Target, a PemK-like protein from Candidatus Wolfebacteria: MSESAGTNTLGHLTKGNVIFWSGFEFYETGEKKDSLFLILTDVQNNCVLAIRATTKTEYFEKPSKIVKEFLLIQKGEEVVLPRKCVIDLNRIRELSVKKLKESWGKEIKKAGSVSDKTIHAIDKLVNSSKTIRRDWMRWILNSA

Starting nanobody binder, numbered sequentially along its chain: EVQLVESGGGLVQAGGSLRLSCVASGITVSDALLAWYRQPPGNERDWVATIYGGLTDYADSVKGRFTVSRDNAKNTLYLQMNSLEPEDTATYYCWDVMGNIWGQGTLVTVSS

This is the structural model for those sequences.
């Protein structure tokens, strides 16, 4: 079991955990929004994979001939995701543990975790994905 | 303006119980994503529990001993702490997650 000093951040960077990121800055626009990120992996090579939960769900609910790889989470399905939201498998981000540690306890804090049901649903989508990098698929699926 | 005020902390013997309260104003506790955190002396704040929509989630170190509940009529969040251990000694905070508002904290000391 990890020590709380020095290793607390690593204990919170495990698959299924959800972190709150105050003032997360969107690369494209420079806009900042308080955001919830789902951690998809354990730490490897000083990084984790994560996805921001988006409440802008209309695009994903519209009929489309384009294959979309996502999980829709309804209000009330997850304690830590209070609004209807989408986990978009086309928006996976690689996050540096160094950067996360610098902000931990300040802008970034653990908010909770998702259920095993949600983890299994994500794993199923990852396993059948045609768009996720193969090394990322292995990393996600091999994380507990 | 959102305010959270914790109370109910104090000195308790190991094996004992204590109930903490977090009274909210400016938000409705039944509609908010709320969490309990604690900060042991000399350590960083650490997650204890989260509640929303009738569902709860707990840190492994407190599962089975701590229970989060709320009283909607009093707009108050509770943390019932049973089977307390010296390692539970900390300042306890409630947190409105999406509003990013913290209470001032209440100190719990568990003596051996």
């Amino acid at each position: 079991m990890s020590e709380s000093a020095g290793t607390n951040t690593l204990g919170h960077l495990t698959k299924g955990n959800v972190i709150f990121w105050s003032g997360f800055e969107f690369y494209e626009t420079g806009e900042k929004k308080d955001s919830l990120f789902l951690i998809l992996t354990d730490v490897q090579n000083n990084c984790v994979l994560a996805i921001r939960a988006t409440t802008k769900t209309e695009y994903f609910e519209k009929p489309s001939k384009i294959v979309k790889e996502f999980l829709l989470i309804q209000k009330g399905e997850e304690v830590v995701l209070p609004r209807k939201c989408v986990i978009d498998l086309n928006r996976i981000r690689e996050l540096s543990v160094k950067k996360l540690k610098e902000s931990w306890g300040k802008e970034i804090k653990k908010a909770g975790s998702v259920s095993d049901k949600t983890i299994h649903a994500i794993d199923k989508l990852v396993n059948s994905s045609k768009t996720i990098r193969r090394d990322w698929m292995r990393w996600i699926l091999n994380s507990a | 303006e959102v305010q959270l005020v914790e109370s109910g902390g104090g000195l308790v013997q190991a094996g004992g119980s204590l109930r903490l309260s977090c009274v909210a104003s400016g938000i409705t506790v039944s509609d908010a994503l709320l969490a309990w955190y604690r900060q042991p002396p000399g350590n960083e704040r650490d997650w204890v529990a989260t509640i929303y929509g009738g569902l709860t989630d707990y840190a492994d170190s407190v599962k089975g001993r701590f229970t989060v509940s709320r009283d909607n009529a009093k707009n108050t969040l509770y943390l019932q702490m049973n089977s307390l251990e010296p390692e539970d000694t900390a300042t306890y905070y409630c947190w409105d997650v999406m509003g990013n508002i913290w209470g001032q904290g209440t100190l719990v000391t568990v003596s051996s």

Every structure and binding outcome here is computed from predicted interfaces, and none is measured.

## Trial 1

Problem: What does tyrosine in place of Leu55 do in the binder's CDR2?

Solution: It is expected to reduce affinity sharply. Leu55 rests against target Val79, whereas the variant cannot be placed reliably on the target. A broad, rigid ring may fit this spot poorly. The starting design remains the running best.

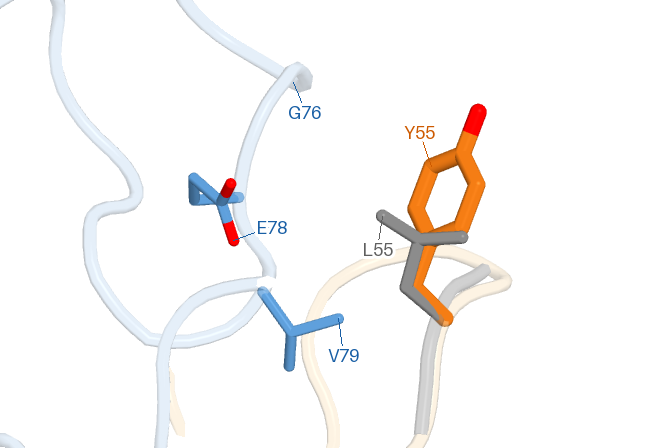
Tyrosine in place of Leu55 near target Gly76, Glu78 and Val79, with old side chains gray, new ones orange and target residues blue. Dashes in these pictures mark polar contacts in a single prediction; the text counts only contacts that most of the models share.

## Trial 2

Problem: How does the binder fare with asparagine in place of Thr50 and glycine in place of Tyr52, both in CDR2?

Solution: A large predicted loss rules the pair out. Thr50 hydrogen-bonds to the backbone of target Ala111, while Tyr52 lies against target Val79 and Pro82 and bonds to the proline's backbone. No dependable pose emerges after the change, and either mutation could be responsible.

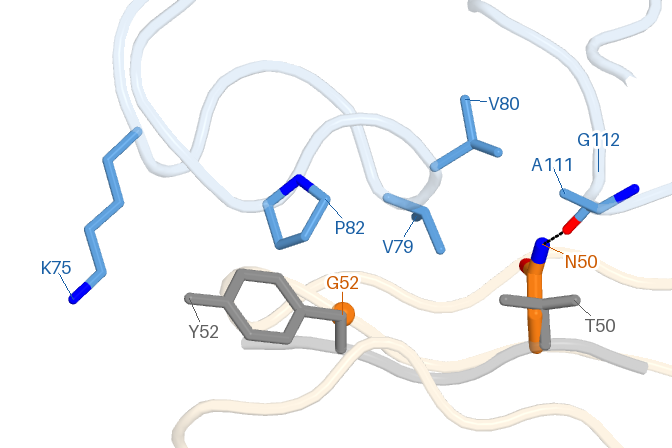
Asparagine in place of Thr50 and glycine in place of Tyr52, near target Val79, Pro82 and Ala111.

## Trial 3

Problem: What about isoleucine in place of Thr50, with methionine in place of neighboring Ile51?

Solution: This is expected to be a much weaker binder and is dropped. Its pose is uncertain. Ile51 only grazes target Val79, so suspicion falls on Ile50, which lacks a hydroxyl for target Ala111, though neither mutation is tested alone.

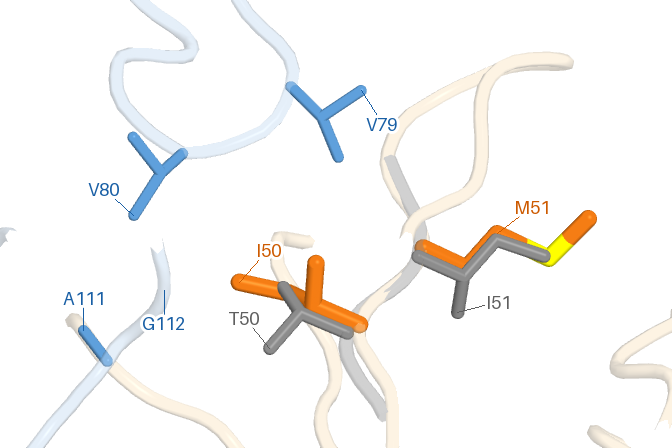
Isoleucine in place of Thr50 and methionine in place of Ile51, near target Val79 and Ala111.

## Trial 4

Problem: In CDR3, what follows from isoleucine in place of Val97 and glutamate in place of Met98?

Solution: The pair is expected to enhance affinity and becomes the running best. The larger Ile97 keeps valine's contact with target Phe20 and also reaches target Ala111. Glu98 trades methionine's packing against target Leu36 for a salt bridge with target Arg83.

Together these seem to outweigh two lost hydrogen bonds, from binder Tyr52 to target Pro82 and from binder Asn100 to target Ser22. Each mutation's share is unknown.

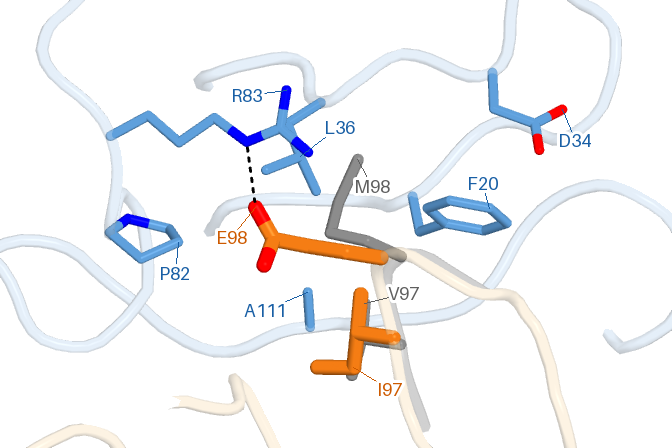
Isoleucine in place of Val97 and glutamate in place of Met98, near target Phe20, Leu36, Arg83 and Ala111.

## Trial 5

Problem: How does CDR2 respond to tyrosine in place of Thr50 and valine in place of Leu55?

Solution: Predicted affinity falls steeply, and the running best stands. No trustworthy pose is found. Tyrosine may be too large for threonine's spot by target Ala111, or valine too short to reach target Val79.

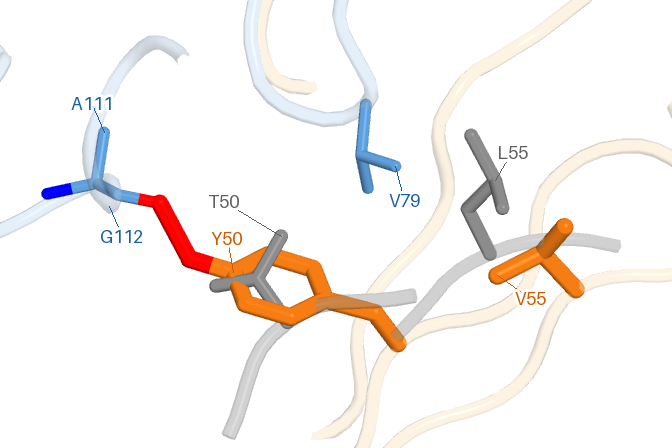
Tyrosine in place of Thr50 and valine in place of Leu55, near target Val79, Ala111 and Gly112.

## Trial 6

Problem: What happens with alanine in place of Tyr52 in CDR2 and tyrosine in place of Glu98 in CDR3?

Solution: The result is a predicted loss, so neither is kept. Ala52 still touches target Pro82 but no longer target Val79. Tyr98 lies against target Pro82 and Arg83 but, being uncharged, forms no salt bridge. Both losses could contribute.

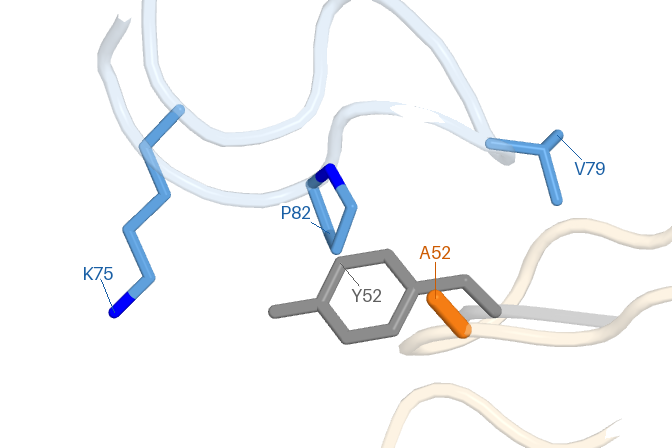
Alanine in place of Tyr52, near target Lys75, Val79 and Pro82.

## Trial 7

Problem: What if tyrosine in place of Glu98 comes with serine in place of Thr56 in CDR2?

Solution: This pair is expected to reduce affinity and is set aside. Either residue at binder position 56 just brushes target Val79. Tyr98 packs against target Leu36, Pro82 and Arg83, so the likelier explanation is that added packing cannot replace the salt bridge.

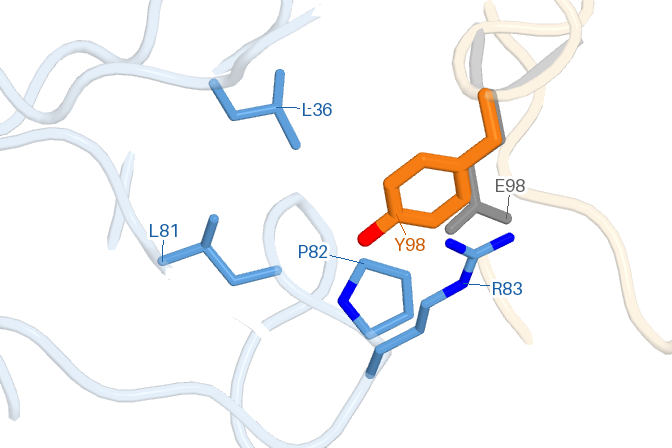
Tyrosine in place of Glu98, near target Leu36, Pro82 and Arg83.

## Trial 8

Problem: What comes of methionine in place of Leu55 and serine in place of Glu98?

Solution: The variant is expected to be a weaker binder, leaving the running best unchanged. Met55 preserves the contact with target Val79, but the short, neutral Ser98 has no lasting partner. The missing bridge to target Arg83 is again the probable cost.

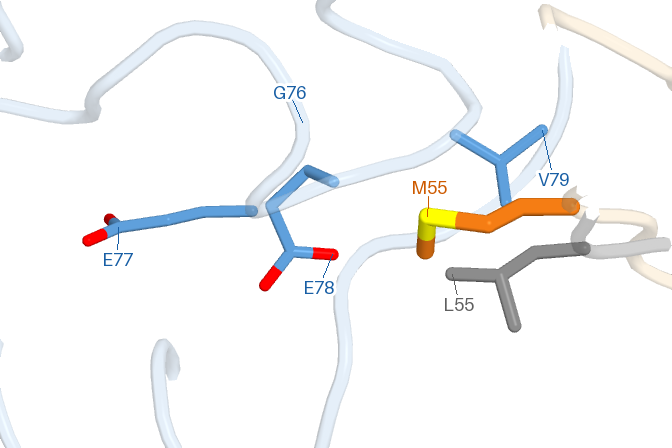
Methionine in place of Leu55, near target Glu77, Glu78 and Val79.

## Trial 9

Problem: In CDR1, what is the effect of valine in place of Leu33?

Solution: A large predicted loss follows, and leucine stays. Leu33 spans target Val80 and Pro82, while the shorter valine reaches only the proline. Binder Ile97 also loses target Phe20. New contacts, including binder Leu55 with target Glu78 and binder Glu98 with target Pro82, apparently cannot make up for the missing nonpolar packing.

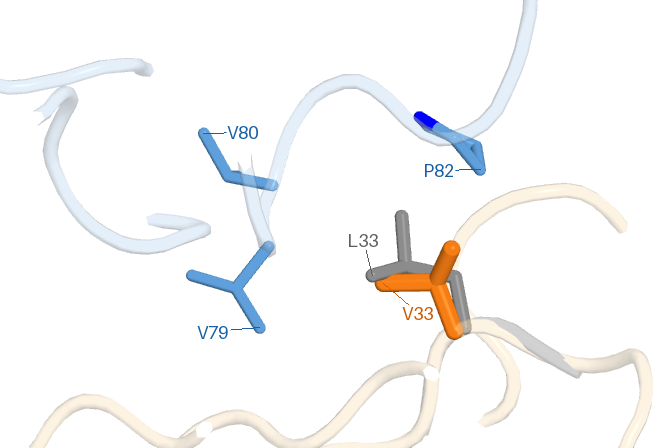
Valine in place of Leu33, near target Val79, Val80 and Pro82.

## Trial 10

Problem: What does lysine in place of Thr50 do on its own?

Solution: It is expected to reduce affinity greatly and is discarded. The model finds no convincing pose. This lone mutation suggests that the site beside target Ala111 suits a compact hydrogen-bonding side chain, which fits the losses with asparagine, isoleucine and tyrosine.

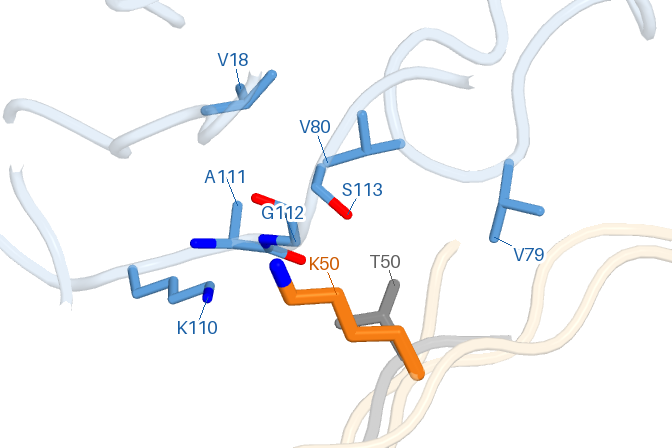
Lysine in place of Thr50, overlaid on the earlier design's pose near target Val80, Ala111 and Gly112.

## Trial 11

Problem: How does CDR2 take valine in place of Tyr52 and leucine in place of Asp57?

Solution: A much weaker binder is predicted, and the running best holds. The pose is unresolved. Valine removes the ring over target Val79 and Pro82, and leucine's side chain cannot make aspartate's hydrogen bonds to target Ser113. Either could explain the result.

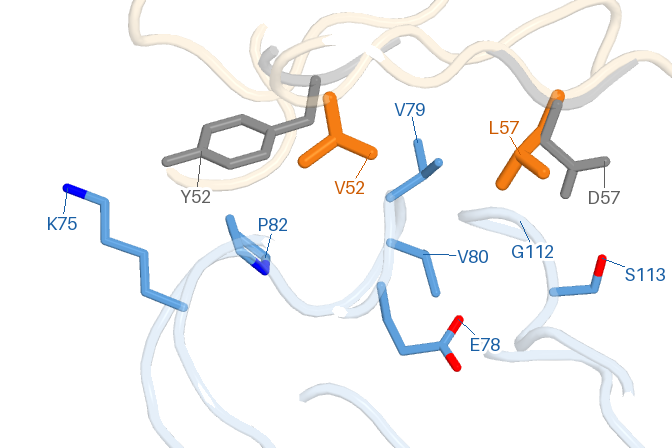
Valine in place of Tyr52 and leucine in place of Asp57, overlaid on the earlier design's pose near target Val79, Pro82 and Ser113.

## Trial 12

Problem: What does tryptophan in place of Glu98 bring to CDR3?

Solution: It brings a heavy predicted loss, so glutamate remains. Trp98 settles against target Phe20, Asp34 and Leu36, abandoning target Arg83, and binder Leu33 loses target Val80. Charge pairing appears more valuable here than bulk, which may also disturb nearby packing.

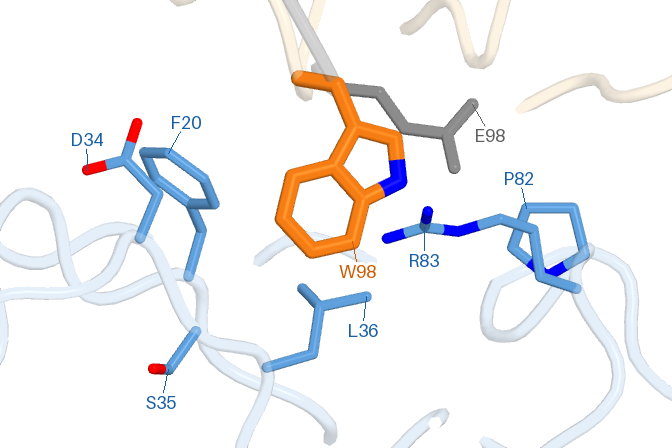
Tryptophan in place of Glu98, near target Phe20, Asp34, Leu36 and Arg83.

## Trial 13

Problem: What does tyrosine in place of Leu55 do now that the binder carries Ile97 and Glu98?

Solution: Once more it is expected to reduce affinity sharply and is not kept. This time a pose forms, with Tyr55 against target Val79 just as leucine was. The contacts do not explain the loss.

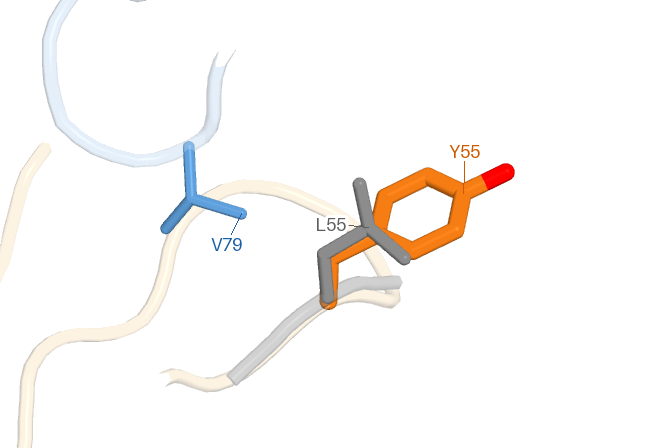
Tyrosine in place of Leu55, beside target Val79.

## Trial 14

Problem: What changes with phenylalanine in place of Tyr52?

Solution: A predicted gain makes this the running best. Phe52 retains target Val79 and Pro82 and adds packing against target Lys75 and Arg83. Tyrosine's hydrogen bond disappeared in trial 4, so shedding the hydroxyl probably costs little and may let the ring nestle against the nonpolar stems of those charged side chains.

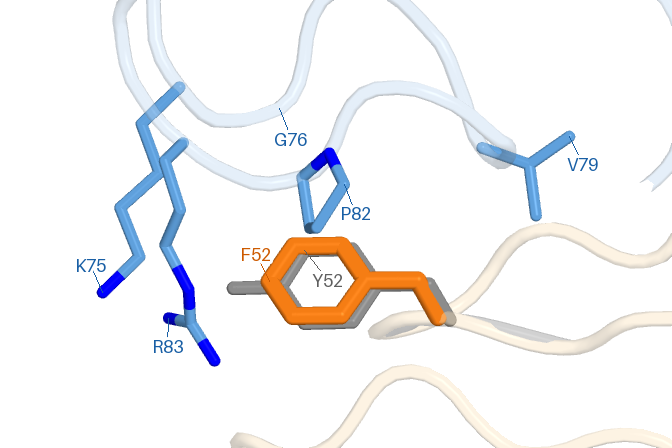
Phenylalanine in place of Tyr52, near target Lys75, Val79, Pro82 and Arg83.

## Trial 15

Problem: What results from tyrosine in place of Asp31 in CDR1 and isoleucine in place of Phe52?

Solution: Expected affinity drops steeply, and both are rejected. Asp31 forms salt bridges with target Lys75 and Arg83, the same residues that Phe52 leans on. With both the charge and that ring gone, no reliable pose remains, and the two effects cannot be separated.

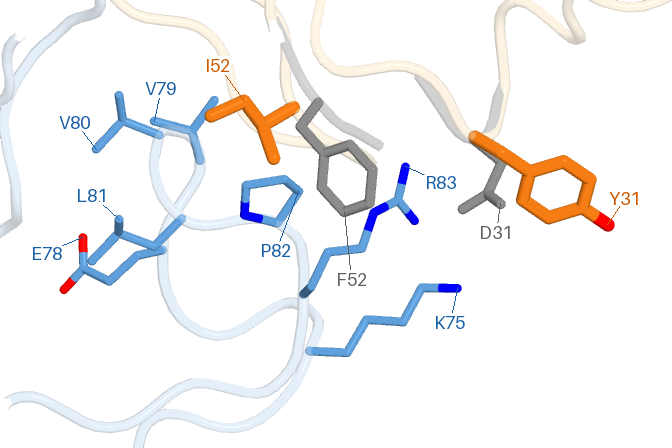
Tyrosine in place of Asp31 and isoleucine in place of Phe52, overlaid on the earlier design's pose near target Lys75, Pro82 and Arg83.

## Trial 16

Problem: How does asparagine in place of Leu33 compare?

Solution: It is expected to give a weaker binder, so Leu33 stays. Asn33 keeps target Pro82 and hydrogen-bonds to the backbone of target Val79, while binder Lys-free CDR2 gains a contact from Leu55 to target Glu78. Like valine, however, asparagine loses target Val80, which suggests that this nonpolar contact matters more.

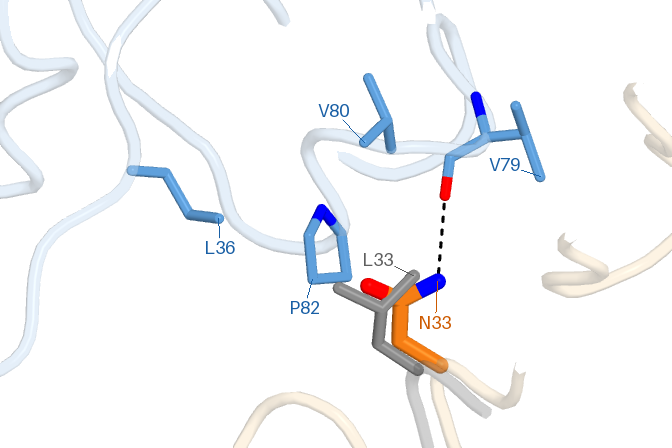
Asparagine in place of Leu33, near target Val79, Val80 and Pro82.

## Trial 17

Problem: What do aspartate in place of Gly54 and lysine in place of Leu55 do in CDR2?

Solution: They are expected to enhance affinity, and both join the running best. Lysine's long, flexible chain keeps the packing against target Val79 and adds a hydrogen bond to the backbone of target Glu77. Asp54, like glycine, makes no persistent target contact. The new bond is a plausible cause, but lysine is not tested alone.

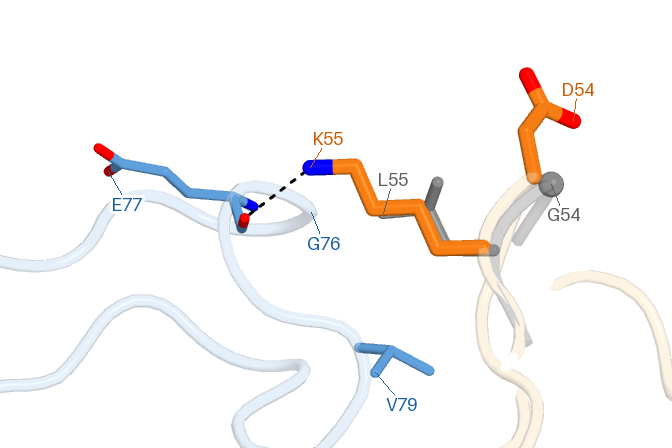
Aspartate in place of Gly54 and lysine in place of Leu55, near target Gly76, Glu77 and Val79.

## Trial 18

Problem: What is the effect of asparagine in place of Asp31?

Solution: Predicted affinity is essentially unchanged, and the running best keeps Asp31. Asn31 gives up the salt bridges to target Lys75 and Arg83, but retains its backbone hydrogen bond to that arginine and adds one from its side chain. Binder Asp57 also gains a bond to target Ser113. These bonds may offset the lost charge.

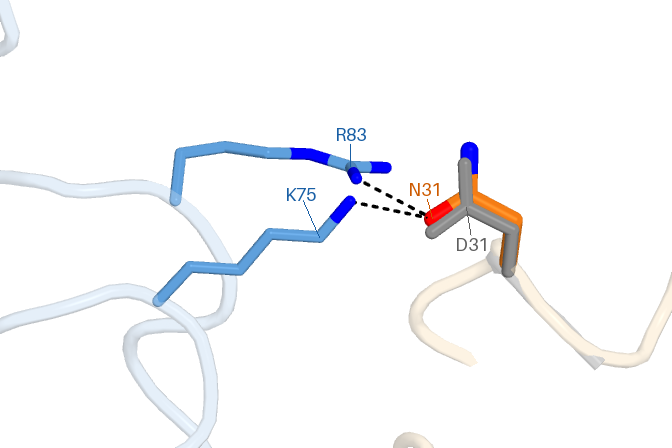
Asparagine in place of Asp31, near target Lys75 and Arg83.

## What the target wants

The best design overall comes from trial 17 and carries Phe52, Asp54, Lys55, Ile97 and Glu98. It is expected to be a far stronger binder than the starting design, and its interface is modelled with confidence.

Final sequence: EVQLVESGGGLVQAGGSLRLSCVASGITVSDALLAWYRQPPGNERDWVATIFGDKTDYADSVKGRFTVSRDNAKNTLYLQMNSLEPEDTATYYCWDIEGNIWGQGTLVTVSS

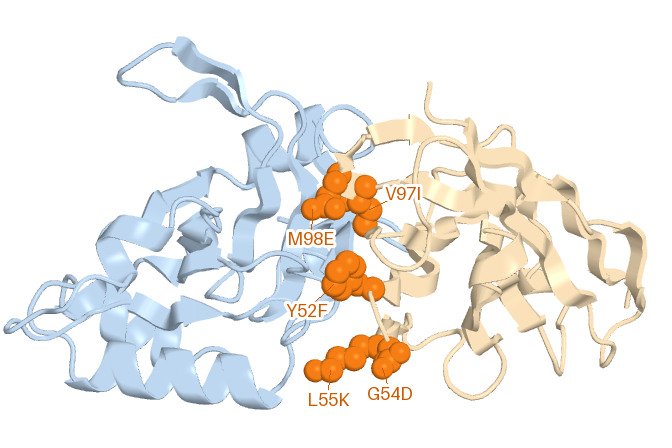
The final complex, with the target pale blue, the binder pale orange and side chains that differ from the start as orange spheres.

Along the target loop from Lys75 to Arg83, the predictions favor nonpolar packing bordered by polar partners. In the binder, that means leucine at 33 to reach target Val80, phenylalanine at 52 over target Val79 and Pro82, and glutamate at 98 for target Arg83. Position 31 accepts aspartate or asparagine, and flexible lysine suits 55, at least alongside Asp54.

Along the target stretch from Lys109 to Ser113, they favor backbone hydrogen bonds from binder Tyr37, Thr50 and Asp57. Binder Trp47, Trp95 and Trp102 pack against this stretch, while Trp95, Ile97 and Asn100 cover target Phe20. Tyr37, Asn100 and the tryptophans are never varied, so their importance is inferred from contacts alone.

The predictions argue against replacing binder Thr50, shortening Leu33 or making it polar, putting tyrosine at 55, or trading Glu98 for a neutral side chain. Removing the ring at 52 also looks unfavorable, although it is only tried alongside other mutations.